The starting design was a 94-residue minibinder resting against a largely helical surface of its target, an immunity protein 30 domain-containing protein from Myroides. All the complexes described here were modelled, so every binding outcome is a prediction and not a measurement.

Target sequence: MKTTEDLALQLFTTRLMTSEEEVEQFEEALALLYQQEKIEHLPLFLSVLDDRTEQEEVMYGVLHAIESYASTLGFSKYIELILAAMDSFQEQAEEWKELIFLRMINSEACFDDLLRLVSQQHKEELKEELRLIFLRIIQRNEAKFGSSCRLLLSALDHSN

Starting design: MRFFYDFFFRRLYEKFNEELGGEVDPDFLYRLFMLLDRIGQEHFFELEDAIYDLMEAVLNGGDVEEVLERVKNRLDLSDSQIEKIRKLLEEYKQ

Predicted starting complex, target first:
Amino acid sequence: MKTTEDLALQLFTTRLMTSEEEVEQFEEALALLYQQEKIEHLPLFLSVLDDRTEQEEVMYGVLHAIESYASTLGFSKYIELILAAMDSFQEQAEEWKELIFLRMINSEACFDDLLRLVSQQHKEELKEELRLIFLRIIQRNEAKFGSSCRLLLSALDHSN
Amino acid sequence: MRFFYDFFFRRLYEKFNEELGGEVDPDFLYRLFMLLDRIGQEHFFELEDAIYDLMEAVLNGGDVEEVLERVKNRLDLSDSQIEKIRKLLEEYKQ
């Protein structure tokens, strides 16, 4: 039986999915980890997101696993866990990371919790990372996201 | 099958199939889910309700065009994006 460490390594090493074998190995590890329904697996799922993957459709399965925690835990706890695990994202996962936050912002039910939790952040490094994410979202579509993102940026400026 | 490995989707299918009378085609639901997630990629937490409304209209002979208009507004979709959804729904009904 493969351990959590074995499955995490399998998921990470095959995340670019450059062959059918890599796709099969990635999907196997994803299913086995996700079926366990463990909160501590959230950082593992974040760590395997990669903008360079050749199989975007399969990588959306990871995104679905991540976002499903909102259904089981509620938005407040989901956002709290994401913020606590921000260091788990690879450098090559910037578009996936942006998408995760964009989908929180674009949900009326989720946005109020996001705004509150952002206003409570004290770590300057995290606050700067969030600021850059929100600015990139504005650049994507200011007409749609400008108002919401400026509220979030204001909340970051006043969080202590 | 791709949806076999998407455990979130499997739970969605089981819920919809039970609620809609056991007649839900899992391959069709998966195609609809992935299409909406991709074209409305800025929305995730509202996808479940949109997909449910579309499936209910198709299976129960409801007003699909009325539901498409509601989905368009909820997910902020363009006319071309709605056309992609409409074409998929038409494939299923045939």

The binder's N-terminal loop and first helix lay along target Glu27, Tyr34 and His64. Its second helix faced target Glu57, Tyr60 and His64, and the following loop reached across to target Glu67, Phe75, Arg103 and Lys144.

The first candidate carried p.Asp6Ser, at an N-terminal loop residue that hydrogen-bonded to target His64. It was expected to be a weaker binder than the start. No reliable pose emerged, but serine, shorter and uncharged, may have been a poorer partner for the histidine.

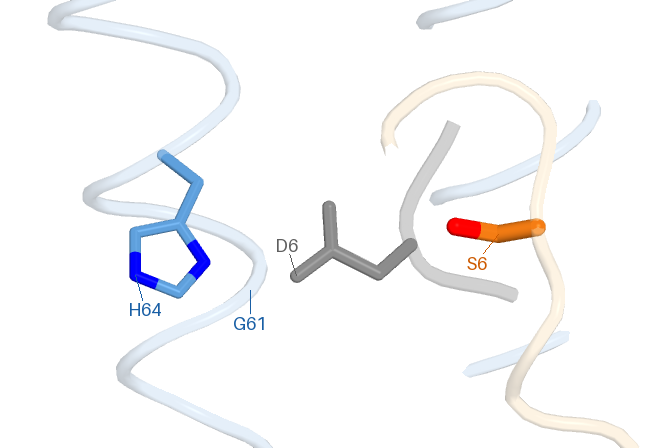
The p.Asp6Ser site with target Gly61 and His64, showing the old side chain in gray, the new one in orange and target residues in blue. Dashes in these pictures mark polar contacts in a single prediction; a bond that most other predictions lack is treated as absent in the text.

Next came p.Asp37Gln with p.Phe44Gln. Binder Asp37, in the second helix, hydrogen-bonded to target His64 and formed a salt bridge with Arg103, while binder Phe44 packed against target His64, Glu67 and Arg103. A weaker binder was expected, and its placement was uncertain. Losing a hydrophobic side chain at 44 may have hurt, though neither mutation was tested alone.

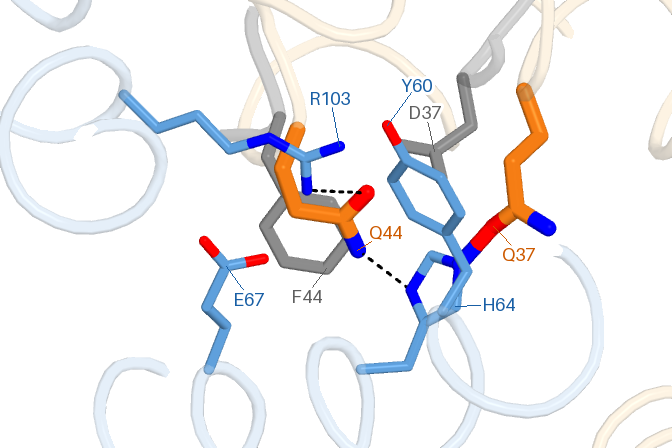
The p.Phe44Gln and p.Asp37Gln sites with target Tyr60, His64, Glu67 and Arg103.

In the first helix, p.Arg11Lys replaced an arginine that formed a salt bridge with target Glu37. This candidate was expected to bind about as well as the start and was not kept. The lysine found no lasting partner, suggesting that the bridge contributed little.

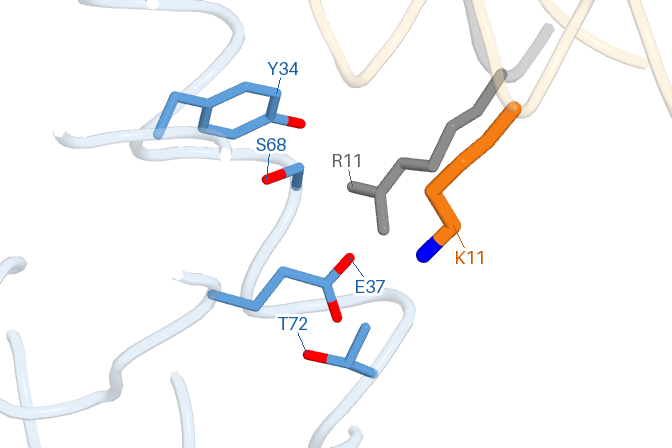
The p.Arg11Lys site with target Tyr34, Glu37, Ser68 and Thr72.

The mutation p.Tyr5Gln removed a loop aromatic that leaned on target Glu27. The result was expected to be a weaker binder. The model settled on no dependable pose, but glutamine plausibly offered less packing surface than the ring.

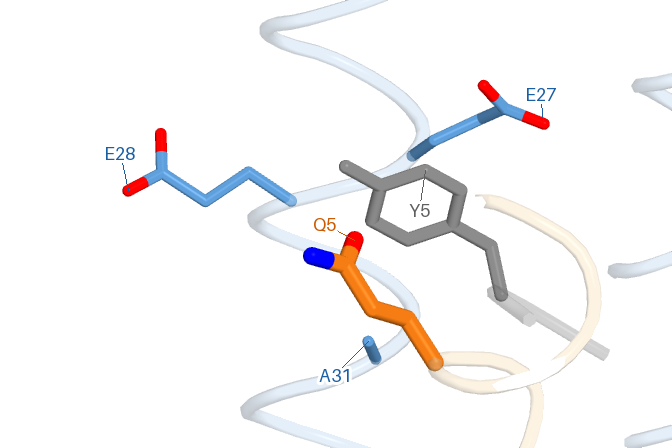
The p.Tyr5Gln site with target Glu27, Glu28 and Ala31.

Another candidate combined p.Phe4Tyr in the N-terminal loop with p.Leu47Met in the third helix, where neither original residue had steady target contact. It was expected to be a stronger binder and became the best design so far. Binder Tyr4 now packed against target Leu30, Ala31, Tyr34 and Gly61, and binder Phe3 gained target Glu28 and Ala31, while Met47 stayed off the interface. A reseated N-terminus may explain the gain, although the mutations were not separated.

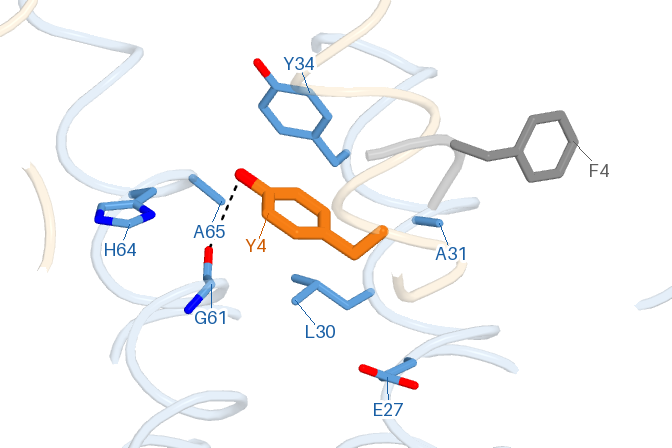
The p.Phe4Tyr site, with the old binder laid onto the new pose, near target Leu30, Ala31, Tyr34 and Gly61.

On that background, p.Phe3Met was paired with p.Glu46Lys. Binder Phe3 lay against target Glu27, Glu28 and Ala31, and binder Glu46, in the third helix, hydrogen-bonded to target Ser107. The pair was expected to make a weaker binder, with no trustworthy pose. Either the lost ring or the reversed charge could have been responsible.

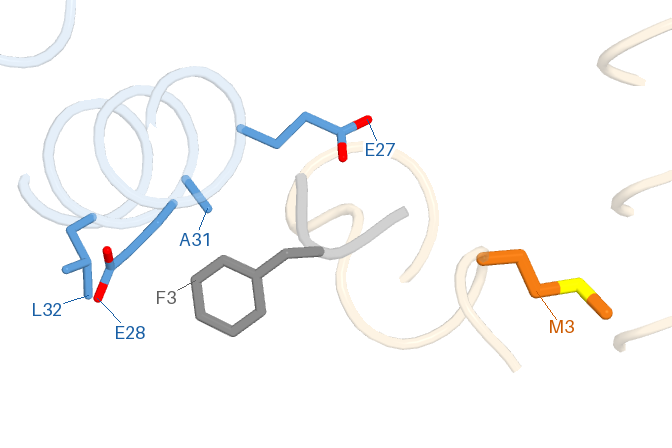
The p.Phe3Met site, laid onto the earlier pose, with target Glu27, Glu28 and Ala31.

Then p.Glu46Arg changed only the glutamate that bonded to target Ser107. This candidate was expected to be a much weaker binder and could not be placed reliably. With lysine also present in a setback, a positive charge seemed unwelcome here, perhaps because it displaced a good hydrogen-bond acceptor.

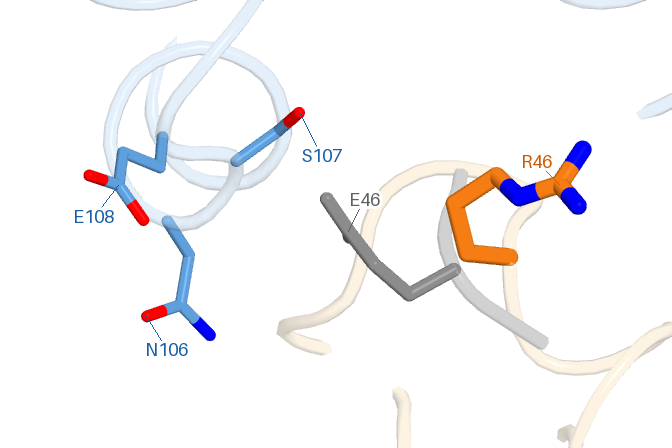
The p.Glu46Arg site with target Asn106, Ser107 and Glu108.

The mutations p.Tyr4Leu and p.Arg11Glu altered the binder tyrosine lying against target Leu30, Ala31, Tyr34 and Gly61, and the arginine paired with target Glu37. The expectation was a weaker binder. The pose shifted, with binder Leu4 losing steady contact and Glu11 only grazing target Tyr34. Reduced packing and repulsion from target Glu37 were both possible causes.

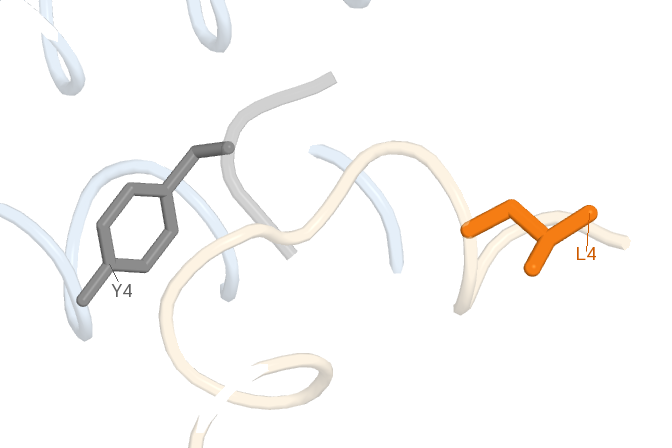
The p.Tyr4Leu site, with the old binder laid onto the new pose and no target residue near enough to draw.

In the loop after the second helix, p.Gln41Pro accompanied p.His43Tyr. Binder Gln41 hydrogen-bonded to target Tyr60 and made a backbone hydrogen bond with Arg103, while binder His43 touched target Asn106 and bonded to Lys144. A much weaker binder was expected, and no clear pose was found. Proline cannot supply glutamine's side-chain hydrogen bond and may have distorted the loop, though the tyrosine could also have contributed.

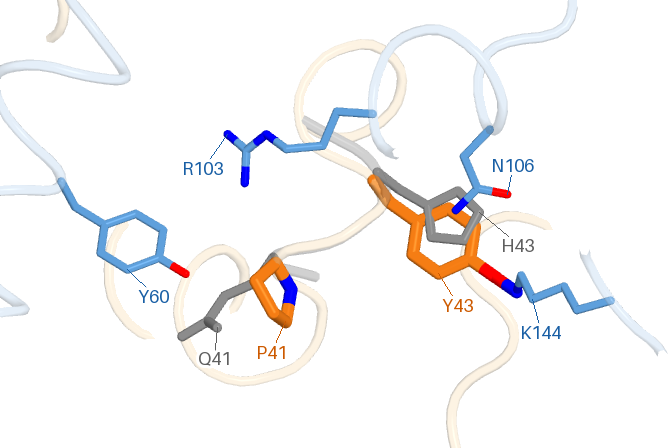
The p.Gln41Pro and p.His43Tyr sites with target Tyr60, Arg103, Asn106 and Lys144.

The next candidate carried p.Phe3Lys and p.Tyr5Thr. Binder Phe3 covered target Glu27, Glu28 and Ala31, whereas Tyr5 by now only brushed target Glu57, Gly61 and His64. It was expected to be a weaker binder. Lys3 made no steady contact, Thr5 scarcely reached the target, and binder Tyr4 lost most of its packing, suggesting that the aromatic residues had supported one another.

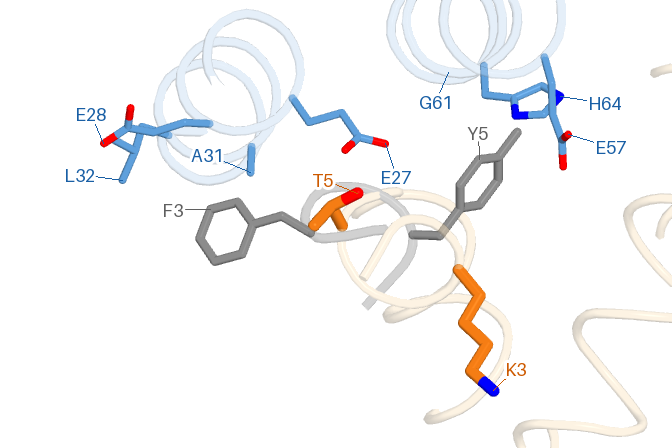
The p.Tyr5Thr and p.Phe3Lys sites with target Glu27, Glu28, Ala31 and His64.

Two phenylalanines changed in p.Phe7Pro and p.Phe44Leu. Binder Phe7, at the start of the first helix, touched target Ala31 and Gln35, and Phe44 touched target His64, Glu67 and Arg103. This candidate was expected to be a stronger binder and became the best design so far. In a shifted pose, Pro7 met target Tyr34, Leu44 kept target His64 and Glu67, and binder Asp6 regained its bond to His64, while Phe3 and Tyr4 gave up some packing. Proline often suits a helix's first turn and leucine preserves hydrophobicity, so either may have helped.

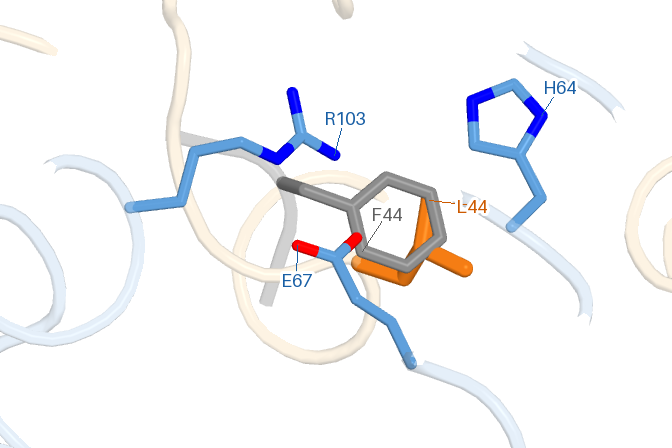
The p.Phe44Leu site with target His64, Glu67 and Arg103.

Building on this, p.Asp37Thr replaced the aspartate that bonded to target His64 and formed a salt bridge with Arg103. It too was expected to yield a stronger binder, and it became the best design so far. Thr37 packed against target Tyr60, and binder Pro7 and Phe8 closed in on target His64. A compact, neutral side chain may have allowed a closer fit that outweighed the lost charge pair.

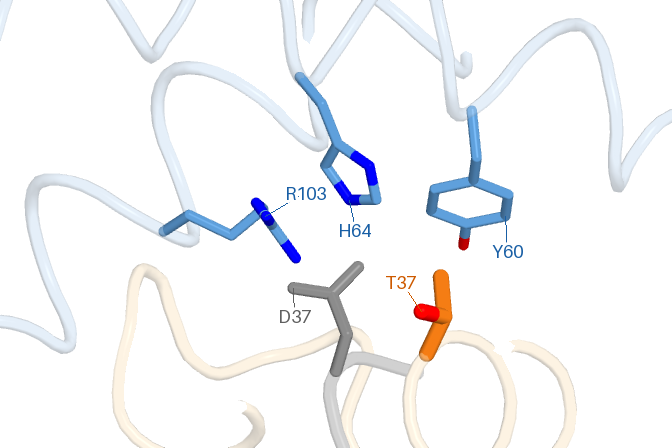
The p.Asp37Thr site with target Tyr60, His64 and Arg103.

With p.Leu44Gly, the binder lost a side chain now nestled among target Glu67, Phe75, Arg103 and Ser107. A weaker binder was expected. Glycine only skimmed target Glu67 and Arg103, probably leaving a gap and a floppier loop that new hydrogen bonds from binder His43 could not offset.

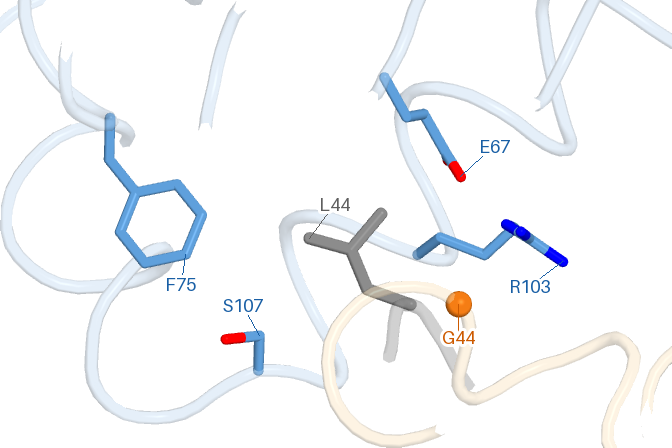
The p.Leu44Gly site with target Glu67, Phe75, Arg103 and Ser107.

One candidate joined p.Asp6Ile to p.His43Tyr. Binder Asp6 touched target Gly61 and bonded to His64, and binder His43 made a backbone hydrogen bond with target Arg103. It was expected to be a much weaker binder. Tyr43 kept that bond and added target Asn106 and Lys144, but Ile6 lost steady contact and binder Pro7 left target His64. This pointed toward the missing aspartate, as p.Asp6Ser had, without clearing the tyrosine.

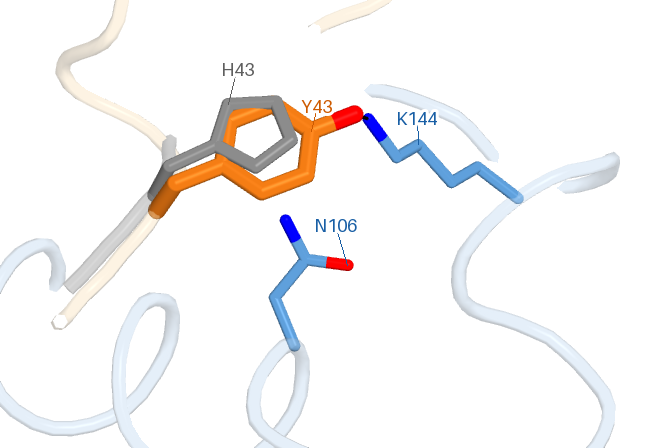
The p.His43Tyr site with target Asn106 and Lys144.

Tested alone, p.Gln41Pro replaced the glutamine that bonded to target Tyr60 and Arg103. The candidate was expected to be a much weaker binder. The backbone bond with Arg103 survived but the bond to Tyr60 vanished, so that loss, or proline's rigidity, was the likely cost.

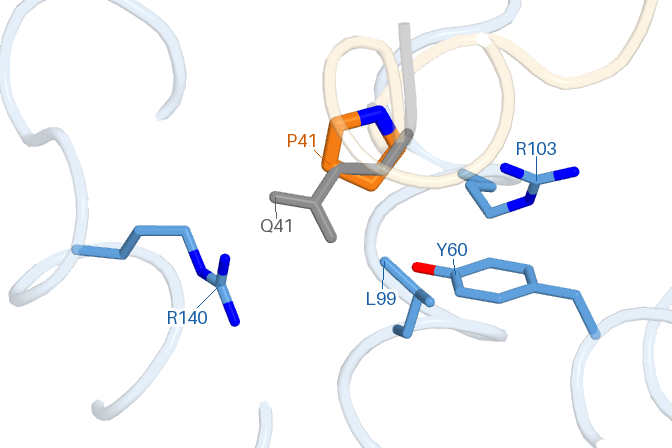
The p.Gln41Pro site with target Tyr60, Leu99, Arg103 and Arg140.

In the third helix, p.Glu48Gln neutralized a residue without steady target contact. An equally strong binder was expected, and the mutation was not kept. Glutamine also stayed clear of the target, which probably explained the indifference.

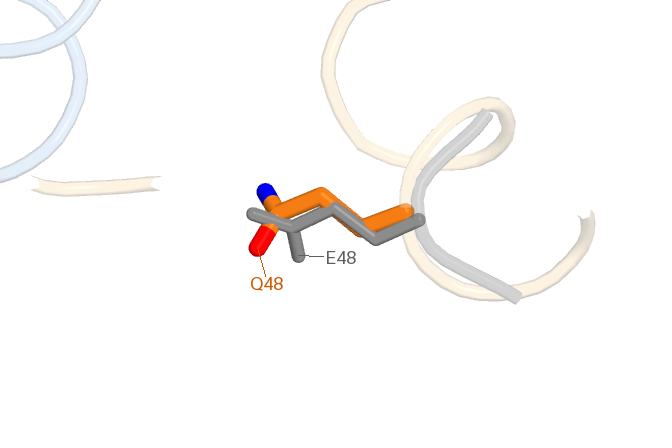
The p.Glu48Gln site, with no target residue near enough to draw.

The mutation p.Gln41Pro returned alongside p.Ile51Val, changing both the partner of target Tyr60 and a third-helix residue away from the interface. This combination was expected to be a weaker binder. The Tyr60 bond was again absent, and Val51 made no steady contact. The drop was smaller than with proline alone, for reasons the contacts left unclear.

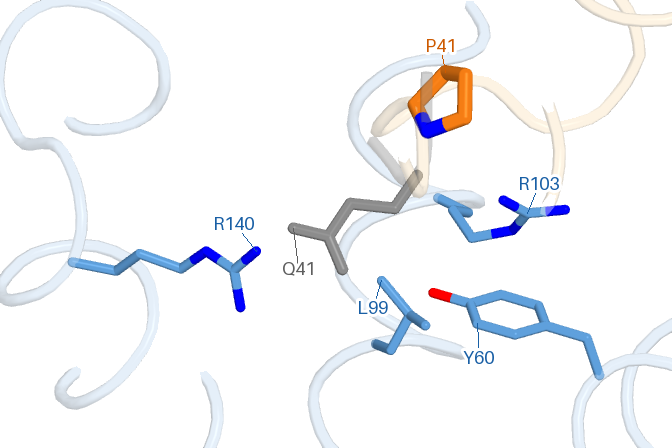
The p.Gln41Pro site in the double mutant, with target Tyr60, Leu99, Arg103 and Arg140.

The best design overall carried p.Phe4Tyr, p.Phe7Pro, p.Asp37Thr, p.Phe44Leu and p.Leu47Met. It was expected to be a much stronger binder than the start, and its interface was modelled with confidence.

Final design: MRFYYDPFFRRLYEKFNEELGGEVDPDFLYRLFMLLTRIGQEHLFEMEDAIYDLMEAVLNGGDVEEVLERVKNRLDLSDSQIEKIRKLLEEYKQ

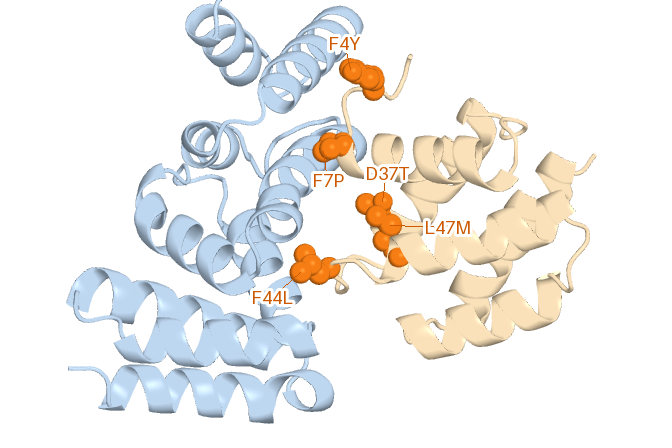
The whole final complex, with the target in pale blue, the binder in pale orange and side chains that differ from the start as orange spheres.

For this target, the predictions favored a close fit around its His64, with aspartate at binder position 6 for hydrogen bonding and Pro7, Phe8 and Phe33 for packing. They also favored an aromatic at binder position 5, compact threonine at 37 and glutamine at 41, the latter two addressing target Tyr60. A hydrophobic side chain such as leucine at binder position 44 suited the patch around target Phe75 and Arg103. Binder Glu42, paired with target Arg140 and Lys144, and Phe45, against target Ala70 and Phe75, extended the interface but were never varied. The changes to avoid were proline at 41, glycine at 44, a positive charge at 46, and removal of Asp6 or the N-terminal aromatic rings.